Scientist: An exposed phenylalanine, set among arginines and lysines, marks this site on our target, the ribonuclease P protein component from Nitrosomonadaceae.

The target sequence is: MRSFTIRFPKTHRLRKAEEFSSVIRFRCSASSEFLQIFAKPNNLSHSRLGVVVAGKIERLAVNRNRVKRLLREVFRARQGDLAGLDIVVRLRNRLSHSNSLNIAGEAERLMVQLQRCRG

The starting minibinder is: MDELWDALAKTIDAETLAEARRIVLREARRRGVRLTDQEADNMALGLYLIALQRRNGKNFTPDDADADQ

Modelled complex:
């Protein structure tokens, strides 16, 4: 029953490459050691998220999926702050155990910078 | 810039982000379009994802793109 209340529904995820590209081409982004985040206004009452983890960065599918779940959870927790933005998050470097513990803080700092993308 | 994107998005066939960037810079030079490093990087990333989805079919999402590389 509660599985339906916190997850990212499909309407809150970017799905098509054109959607990802549209956000990236808006040319509003912020970067850190491990993340690059792009944002574009979307005229919706909620955010939409796309996550990119390259096989070159995380070769094993299980690790890529773990990182994607981690990043989605971080962004879901801050959905209210991100309403009205389409967001693409790209992992730039392989995460160690200790870096995984800090990724939420890194993402939060970047989200503050992305507020300028609203205009 | 939109014309450069439109031309490349239709036909781009890059297997890596680095290859996509080289293609962007070559076509920009051919058209006399100046790109900053950030503009080239962003265009290359977007085009790479389009090429990757094209290779893997319409039901493939870029979230899944890295699973097949």

Colleague: All the structures and binding effects here are computed, and would need experiments to confirm them. Substitutions are always in the binder, and the contact partners I name are the target's.

Scientist: Binder Gln53, in helix 3, rests against Lys16 and Ala17 and hydrogen-bonds to the Ala17 backbone. Does glutamine 53 to tyrosine improve predicted binding?

Colleague: No, it makes it worse, so we keep the starting design. No reliable bound structure emerges, perhaps because the ring cannot fit where the amide meets the backbone.

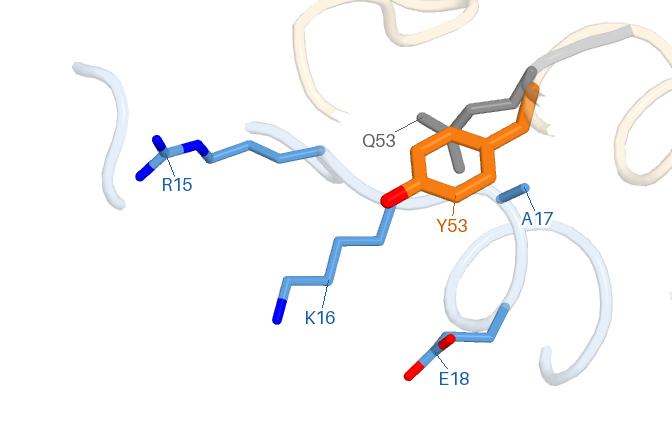
Glutamine 53 to tyrosine, with the old side chain gray, the new one orange, and target Arg15, Lys16, Ala17 and Glu18 blue. Only one of the repeated predictions is pictured each time, with dashes for its possible hydrogen bonds; the description keeps to bonds found in a majority of the models.

Scientist: Binder Trp5, in helix 1, lies against Ser21 and Arg25. Which way, if any, would tryptophan 5 to tyrosine move binding?

Colleague: Upward, by prediction, making this the best design so far. Tyrosine keeps both contacts and hydrogen-bonds to Ser21, which probably outweighs losing binder Gly46's backbone bond to that serine.

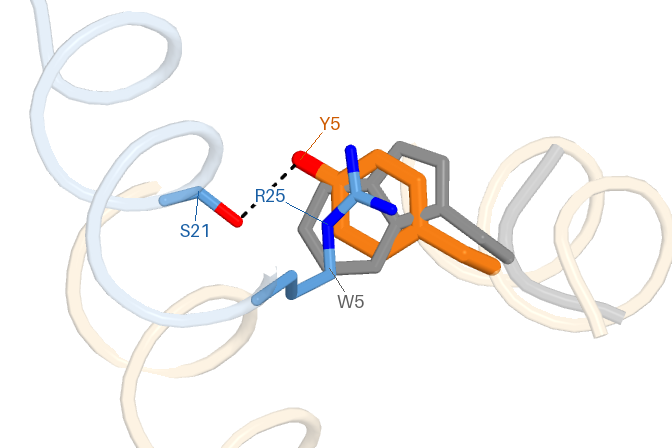
Tryptophan 5 to tyrosine beside target Ser21 and Arg25.

Scientist: Binder Gln53 now bonds to the backbone of both Arg15 and Ala17. Would glutamine 53 to tyrosine be a gain or a loss here?

Colleague: A large predicted loss, so glutamine stays. Again the binder cannot be placed with confidence; tyrosine presumably cannot reproduce the amide's hydrogen bonds.

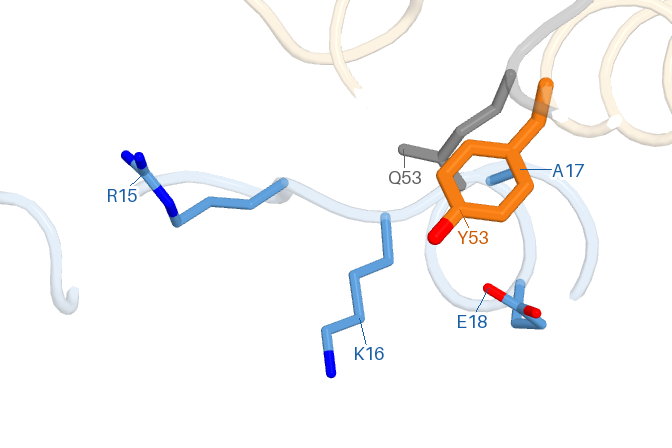
Glutamine 53 to tyrosine beside target Arg15 through Glu18.

Scientist: Binder Leu17, in helix 2, grazes Arg90, while Leu45, in helix 3, touches Ile24, Phe38 and Arg90. Do leucine 17 to glutamate and leucine 45 to phenylalanine make a weaker binder?

Colleague: No, a stronger one is predicted, and both carry forward. Glu17 forms a salt bridge with Arg90, and Phe45 extends leucine's contacts to Val52. Charge pairing, fuller packing or both could be responsible.

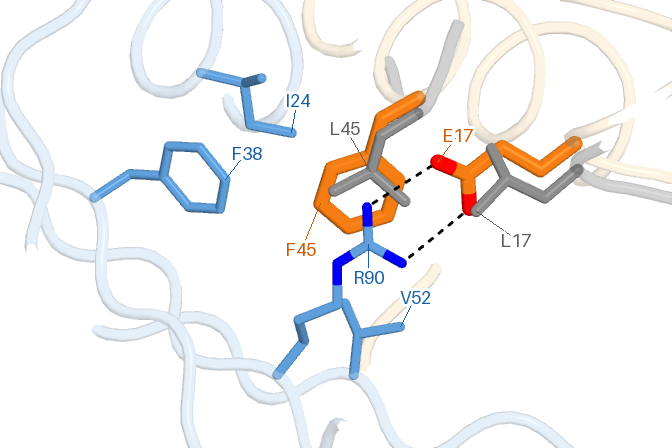
Leucine 45 to phenylalanine and leucine 17 to glutamate with target Ile24, Phe38, Val52 and Arg90.

Scientist: Asp64, in the binder's tail loop, brushes Arg13 and Arg15. Does aspartate 64 to lysine improve modelled binding?

Colleague: No, it's roughly neutral and isn't kept. Lysine only skims Lys68, so neither charge seems much engaged. Elsewhere, binder Gln53 gains a hydrogen bond to Glu18, while Asp63 loses its bond to Val51.

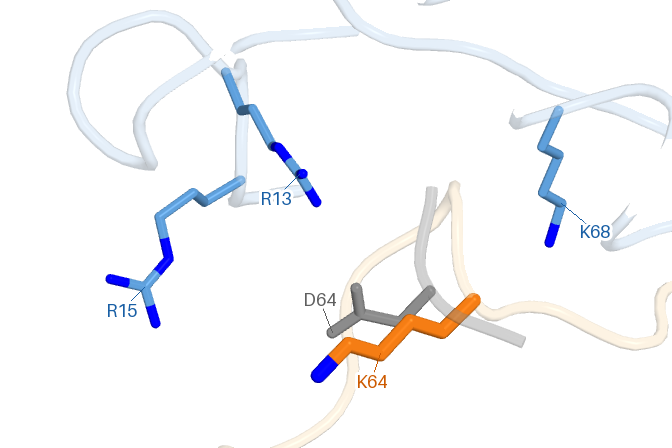
Aspartate 64 to lysine near target Arg13, Arg15 and Lys68.

Scientist: Binder Leu49, in helix 3, contacts Phe20, that exposed phenylalanine. In the tail, Pro62 touches Ala17 and Phe20, and Asp68 grazes Asn65. Where would leucine 49 to methionine, proline 62 to valine and aspartate 68 to isoleucine move binding?

Colleague: Downward in the prediction, so none is kept. The binder shifts: Met49 trades Phe20 for Ala17, Val62 touches Phe20 and bonds backbone to backbone with Arg15, and Ile68 finds no lasting partner. Disturbed packing around Phe20 may be the cost, but no single substitution can be blamed.

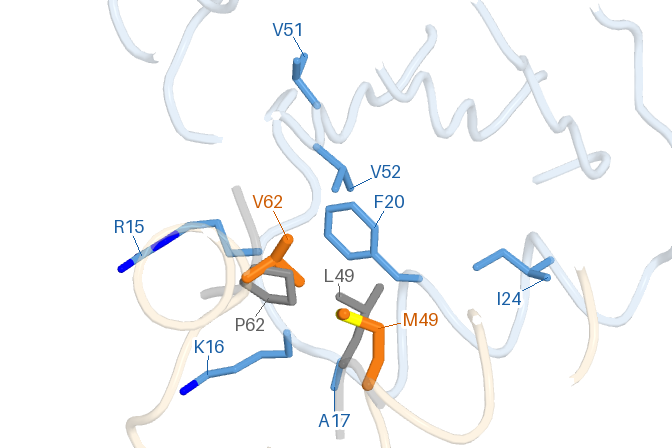
Proline 62 to valine and leucine 49 to methionine around target Arg15, Ala17 and Phe20.

Scientist: Binder Tyr5 currently hydrogen-bonds to Glu18 and Ser21 and leans on Arg25. Does tyrosine 5 to isoleucine weaken predicted binding?

Colleague: Yes, so tyrosine stays. Isoleucine retains only Arg25, probably because it lacks both the reach and the hydroxyl.

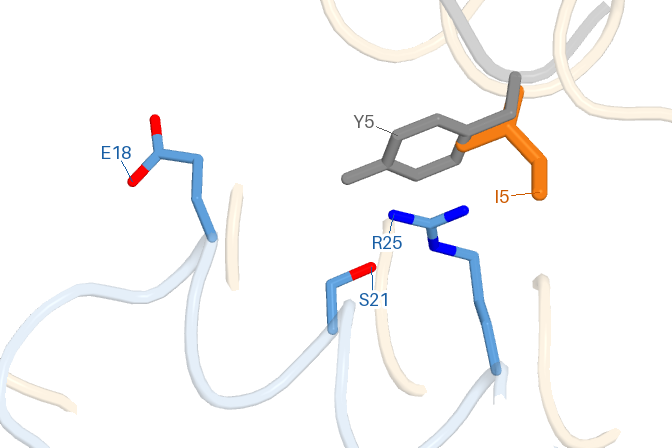
Tyrosine 5 to isoleucine with target Glu18, Ser21 and Arg25.

Scientist: Binder Glu39, in helix 3, pairs with Arg27, and Phe45 covers the Ile24 patch. The tail's Asp63 touches Gly50, hydrogen-bonds with Val51 and Lys68, and pairs with Arg72. Would glutamate 39 to glutamine, phenylalanine 45 to tryptophan and aspartate 63 to glutamate be a gain or a loss?

Colleague: Neither, as computed, so the best design so far stands. Gln39 loses the salt bridge, Trp45 adds Val88, and Glu63 preserves aspartate's contacts. The effects may be small or may cancel.

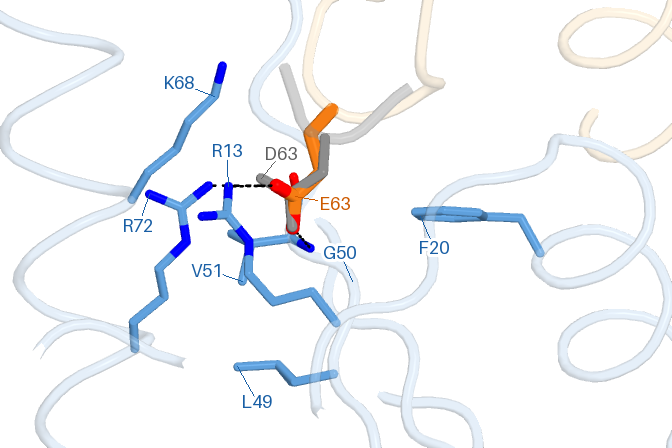
Aspartate 63 to glutamate among target Gly50, Val51, Lys68 and Arg72.

Scientist: Binder Phe45 touches Ile24, Phe38, Val52 and Arg90. Does phenylalanine 45 to tryptophan alone improve binding?

Colleague: No, it's predicted to be about neutral, and we keep phenylalanine. Tryptophan again adds Val88, but the smaller ring apparently covers this largely hydrophobic patch well enough.

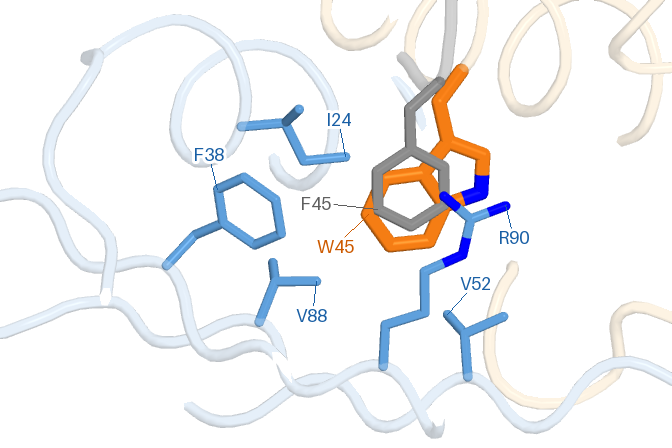
Phenylalanine 45 to tryptophan against target Ile24, Phe38, Val52, Val88 and Arg90.

Scientist: Binder Leu49 sits on Phe20, and its neighbor Ile50 on Ala17. Which way would leucine 49 to tyrosine with isoleucine 50 to leucine move predicted binding?

Colleague: Sharply downward, and the candidate is dropped. With no trustworthy bound structure, contacts can't explain it, though crowding by tyrosine is possible.

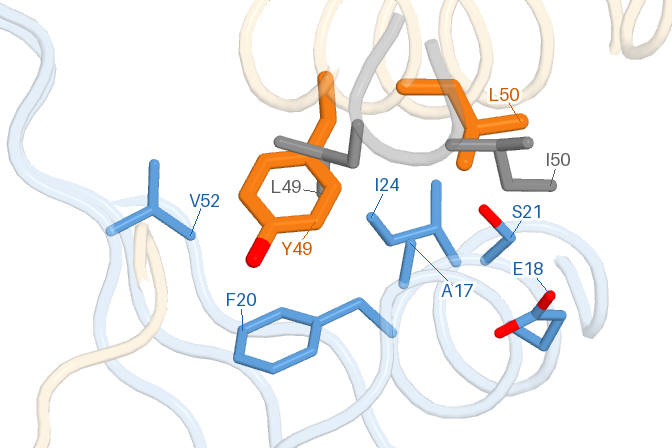
Leucine 49 to tyrosine and isoleucine 50 to leucine near target Ala17, Glu18, Phe20 and Val52.

Scientist: Binder Gln53 holds the Arg15 and Ala17 backbone, and Asp63 holds Val51, Lys68 and Arg72. Would glutamine 53 to phenylalanine with aspartate 63 to glutamate be a gain or a loss?

Colleague: A large computed loss, so neither stays. The binder shifts, with Phe53 touching Lys16, Ala17 and Phe20 without hydrogen bonds, and Glu63 leaving Val51 and adding a salt bridge to Arg13. Given the tyrosine results, I suspect the missing amide.

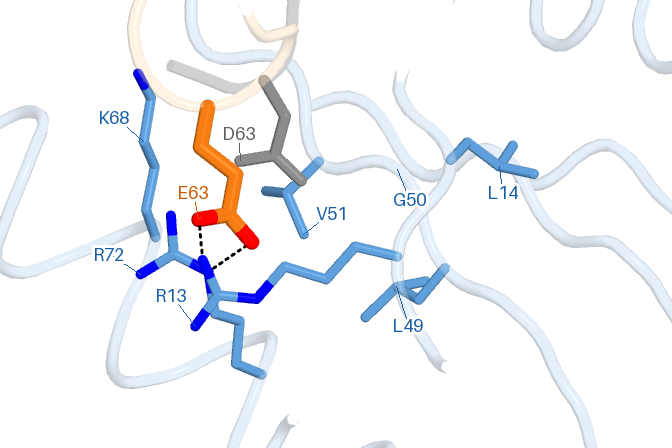
Aspartate 63 to glutamate with target Arg13, Val51, Lys68 and Arg72.

Scientist: Binder Asp2, in helix 1, forms a salt bridge with Arg25, and Leu47, in helix 3, just reaches Ser21. Do aspartate 2 to tryptophan and leucine 47 to tyrosine make a weaker binder?

Colleague: Yes, weaker by prediction, so both are dropped. Tyr47 lies against Arg25 and hydrogen-bonds to it, but Trp2 has no stable partner and binder Tyr5 loses Ser21. The new bond seemingly cannot repay those losses.

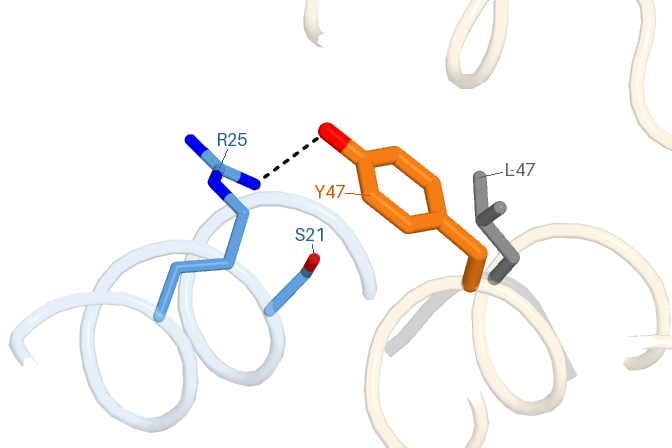
Leucine 47 to tyrosine beside target Ser21 and Arg25.

Scientist: Does aspartate 2 to tryptophan alone, replacing that partner of Arg25, improve predicted binding?

Colleague: No, it's worse, and aspartate stays. Trp2 lies on Arg25 and Arg27, and binder Asp6 takes over the salt bridge, but packing at Ser21, Ile24 and Ala17 is reduced. The original charge pair may help seat the binder.

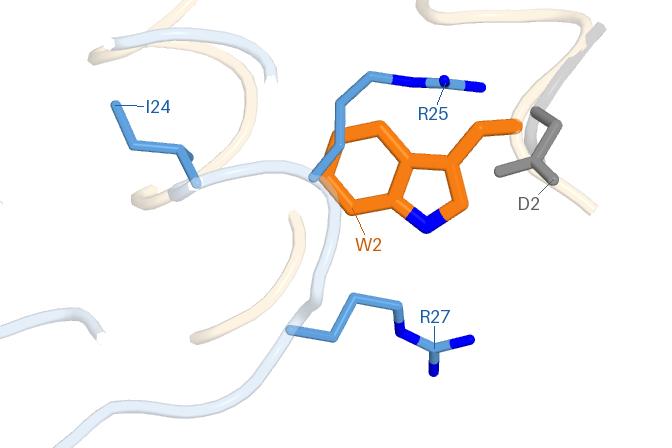
Aspartate 2 to tryptophan near target Ile24, Arg25 and Arg27, with the old binder overlaid on the new pose.

Scientist: Binder Ala9, in helix 1, grazes Glu18. In helix 3, Gln38 brushes Arg27 and Ser29, and Asn42 touches Ile24 and bonds to its backbone. Where would alanine 9 to lysine, glutamine 38 to aspartate and asparagine 42 to aspartate move binding?

Colleague: Upward, as modelled, giving a new best design so far. Lys9 pairs with Glu18, Asp38 makes a backbone hydrogen bond with Arg27, and Asp42 stays on Ile24 while replacing binder Glu39 as Arg27's salt-bridge partner. Better charge matching probably helps, though the credit can't be divided.

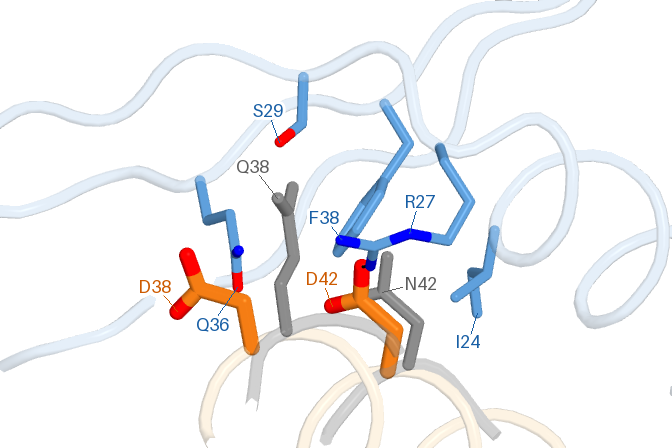
Asparagine 42 to aspartate and glutamine 38 to aspartate near target Ile24, Arg27 and Ser29.

Scientist: Binder Tyr5 bonds to Ser21, and Asp63 still holds Val51, Lys68 and Arg72. Would tyrosine 5 to phenylalanine with aspartate 63 to glutamate be a gain or a loss?

Colleague: A predicted loss, so neither is adopted. Phe5 keeps Arg25 but cannot bond to Ser21, while Glu63 abandons Val51 and Arg72 to pair with Lys68. Either change could account for it.

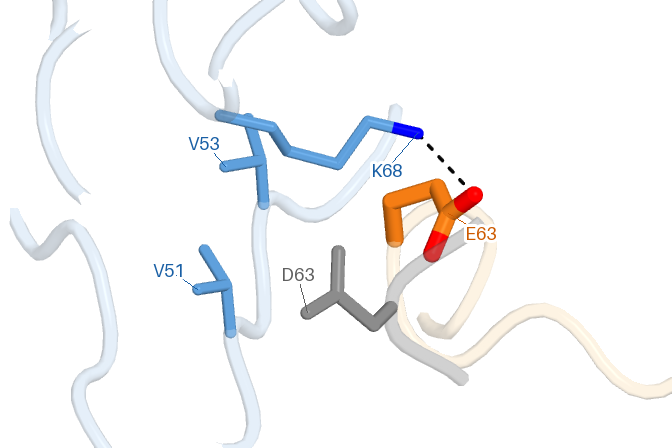
Aspartate 63 to glutamate near target Val51, Val53 and Lys68, with the old binder overlaid on the new pose.

Scientist: Binder Leu49 now contacts Phe20 and Val52, with Asp63 as before. Do leucine 49 to glutamine and aspartate 63 to glutamate weaken predicted binding?

Colleague: Yes, greatly, and the candidate is set aside. Glu63 keeps aspartate's partners, but Gln49 loses Phe20 and hardly reaches Ala17 and Val52. That suggests a polar side chain suits this hydrophobic spot poorly.

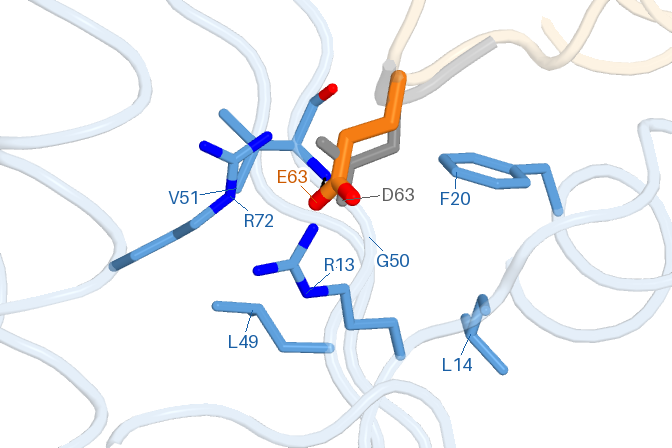
Aspartate 63 to glutamate with target Phe20, Val51 and Arg72.

Scientist: Binder Asp42 touches Ile24 and pairs with Arg27, and the tail's Ala67 makes a backbone hydrogen bond with Asn65. Do aspartate 42 to isoleucine and alanine 67 to tryptophan improve binding?

Colleague: No, the prediction worsens, so neither is kept. Ile42 touches Ile24, Arg25 and Arg27, while Trp67 reaches Val52 and Ala54 and bonds backbone to backbone with Gly55. Binder Glu39 regains Arg27, but the bonds from positions 38 and 42 to that arginine vanish, perhaps outweighing the added packing.

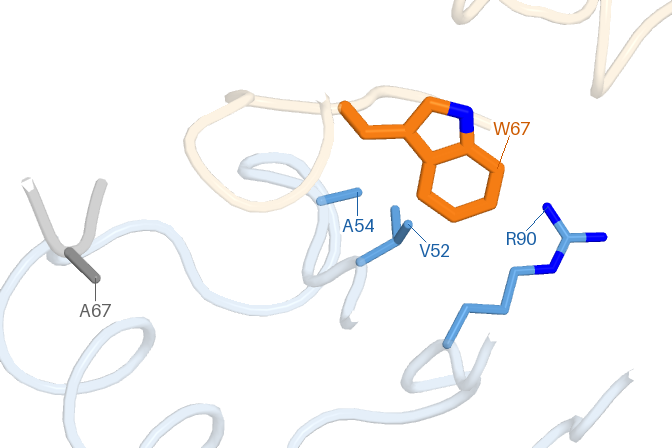
Alanine 67 to tryptophan near target Val52, Ala54 and Arg90, with the old binder overlaid on the new pose.

Scientist: Binder Asp2 pairs with Arg25, Gln53 bonds to the Arg15 and Ala17 backbone, and Pro62 rests on Ala17 and Phe20. Which way would aspartate 2 to glutamate, glutamine 53 to tryptophan and proline 62 to tyrosine move binding?

Colleague: Far downward in the prediction, so none carries forward. The binder shifts, Glu2 scarcely reaches Arg25, Trp53 touches Lys16 and Ala17 without hydrogen bonds, and Tyr62 only brushes Lys68 and Arg72. Several anchors probably loosen together.

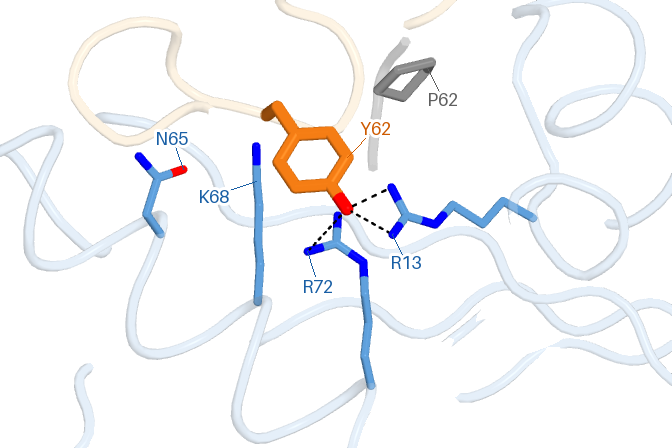
Proline 62 to tyrosine near target Arg13, Asn65, Lys68 and Arg72, with the old binder overlaid on the new pose.

Scientist: Which design is best overall?

Colleague: The one carrying Tyr5, Lys9, Glu17, Asp38, Asp42 and Phe45. It is predicted to bind far better than the start, with a confidently modelled interface.

Its sequence is: MDELYDALKKTIDAETEAEARRIVLREARRRGVRLTDDEADDMAFGLYLIALQRRNGKNFTPDDADADQ

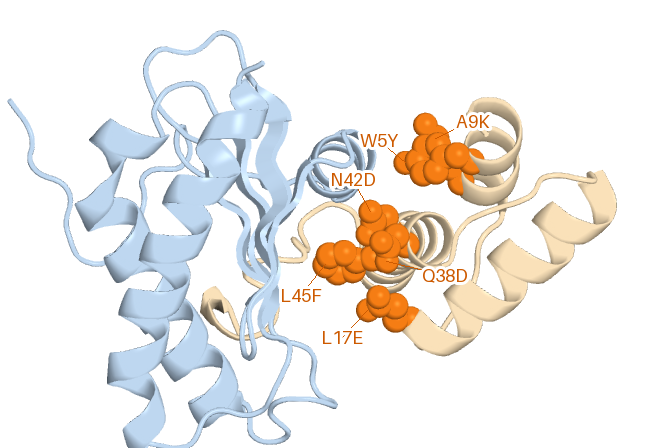
The final complex, with the target pale blue, the binder pale orange, and side chains that differ from the start as orange spheres.

Scientist: So what does this target want from a binder?

Colleague: The predictions favor a hydrophobic center: binder Phe45 on the target's Ile24, Phe38, Val52 and Val88, where tryptophan does no better, and binder Leu49, Ile50 and Pro62 around target Phe20 and Ala17. Beside it they favor specific hydrogen bonds, from binder Gln53 to the Arg15 and Ala17 backbone and from binder Tyr5 to Ser21.

Around these they favor matched charges. Binder acids at 2, 17, 42 and 63 face Arg25, Arg90, Arg27 and Arg72 respectively, and binder Lys9 faces Glu18.

They argue against an aromatic ring at binder position 53, isoleucine at 5 and tryptophan at 2. Candidates replacing binder Leu49 or Pro62 also fare worse, and none with glutamate at 63 comes out ahead, though those substitutions always come with others.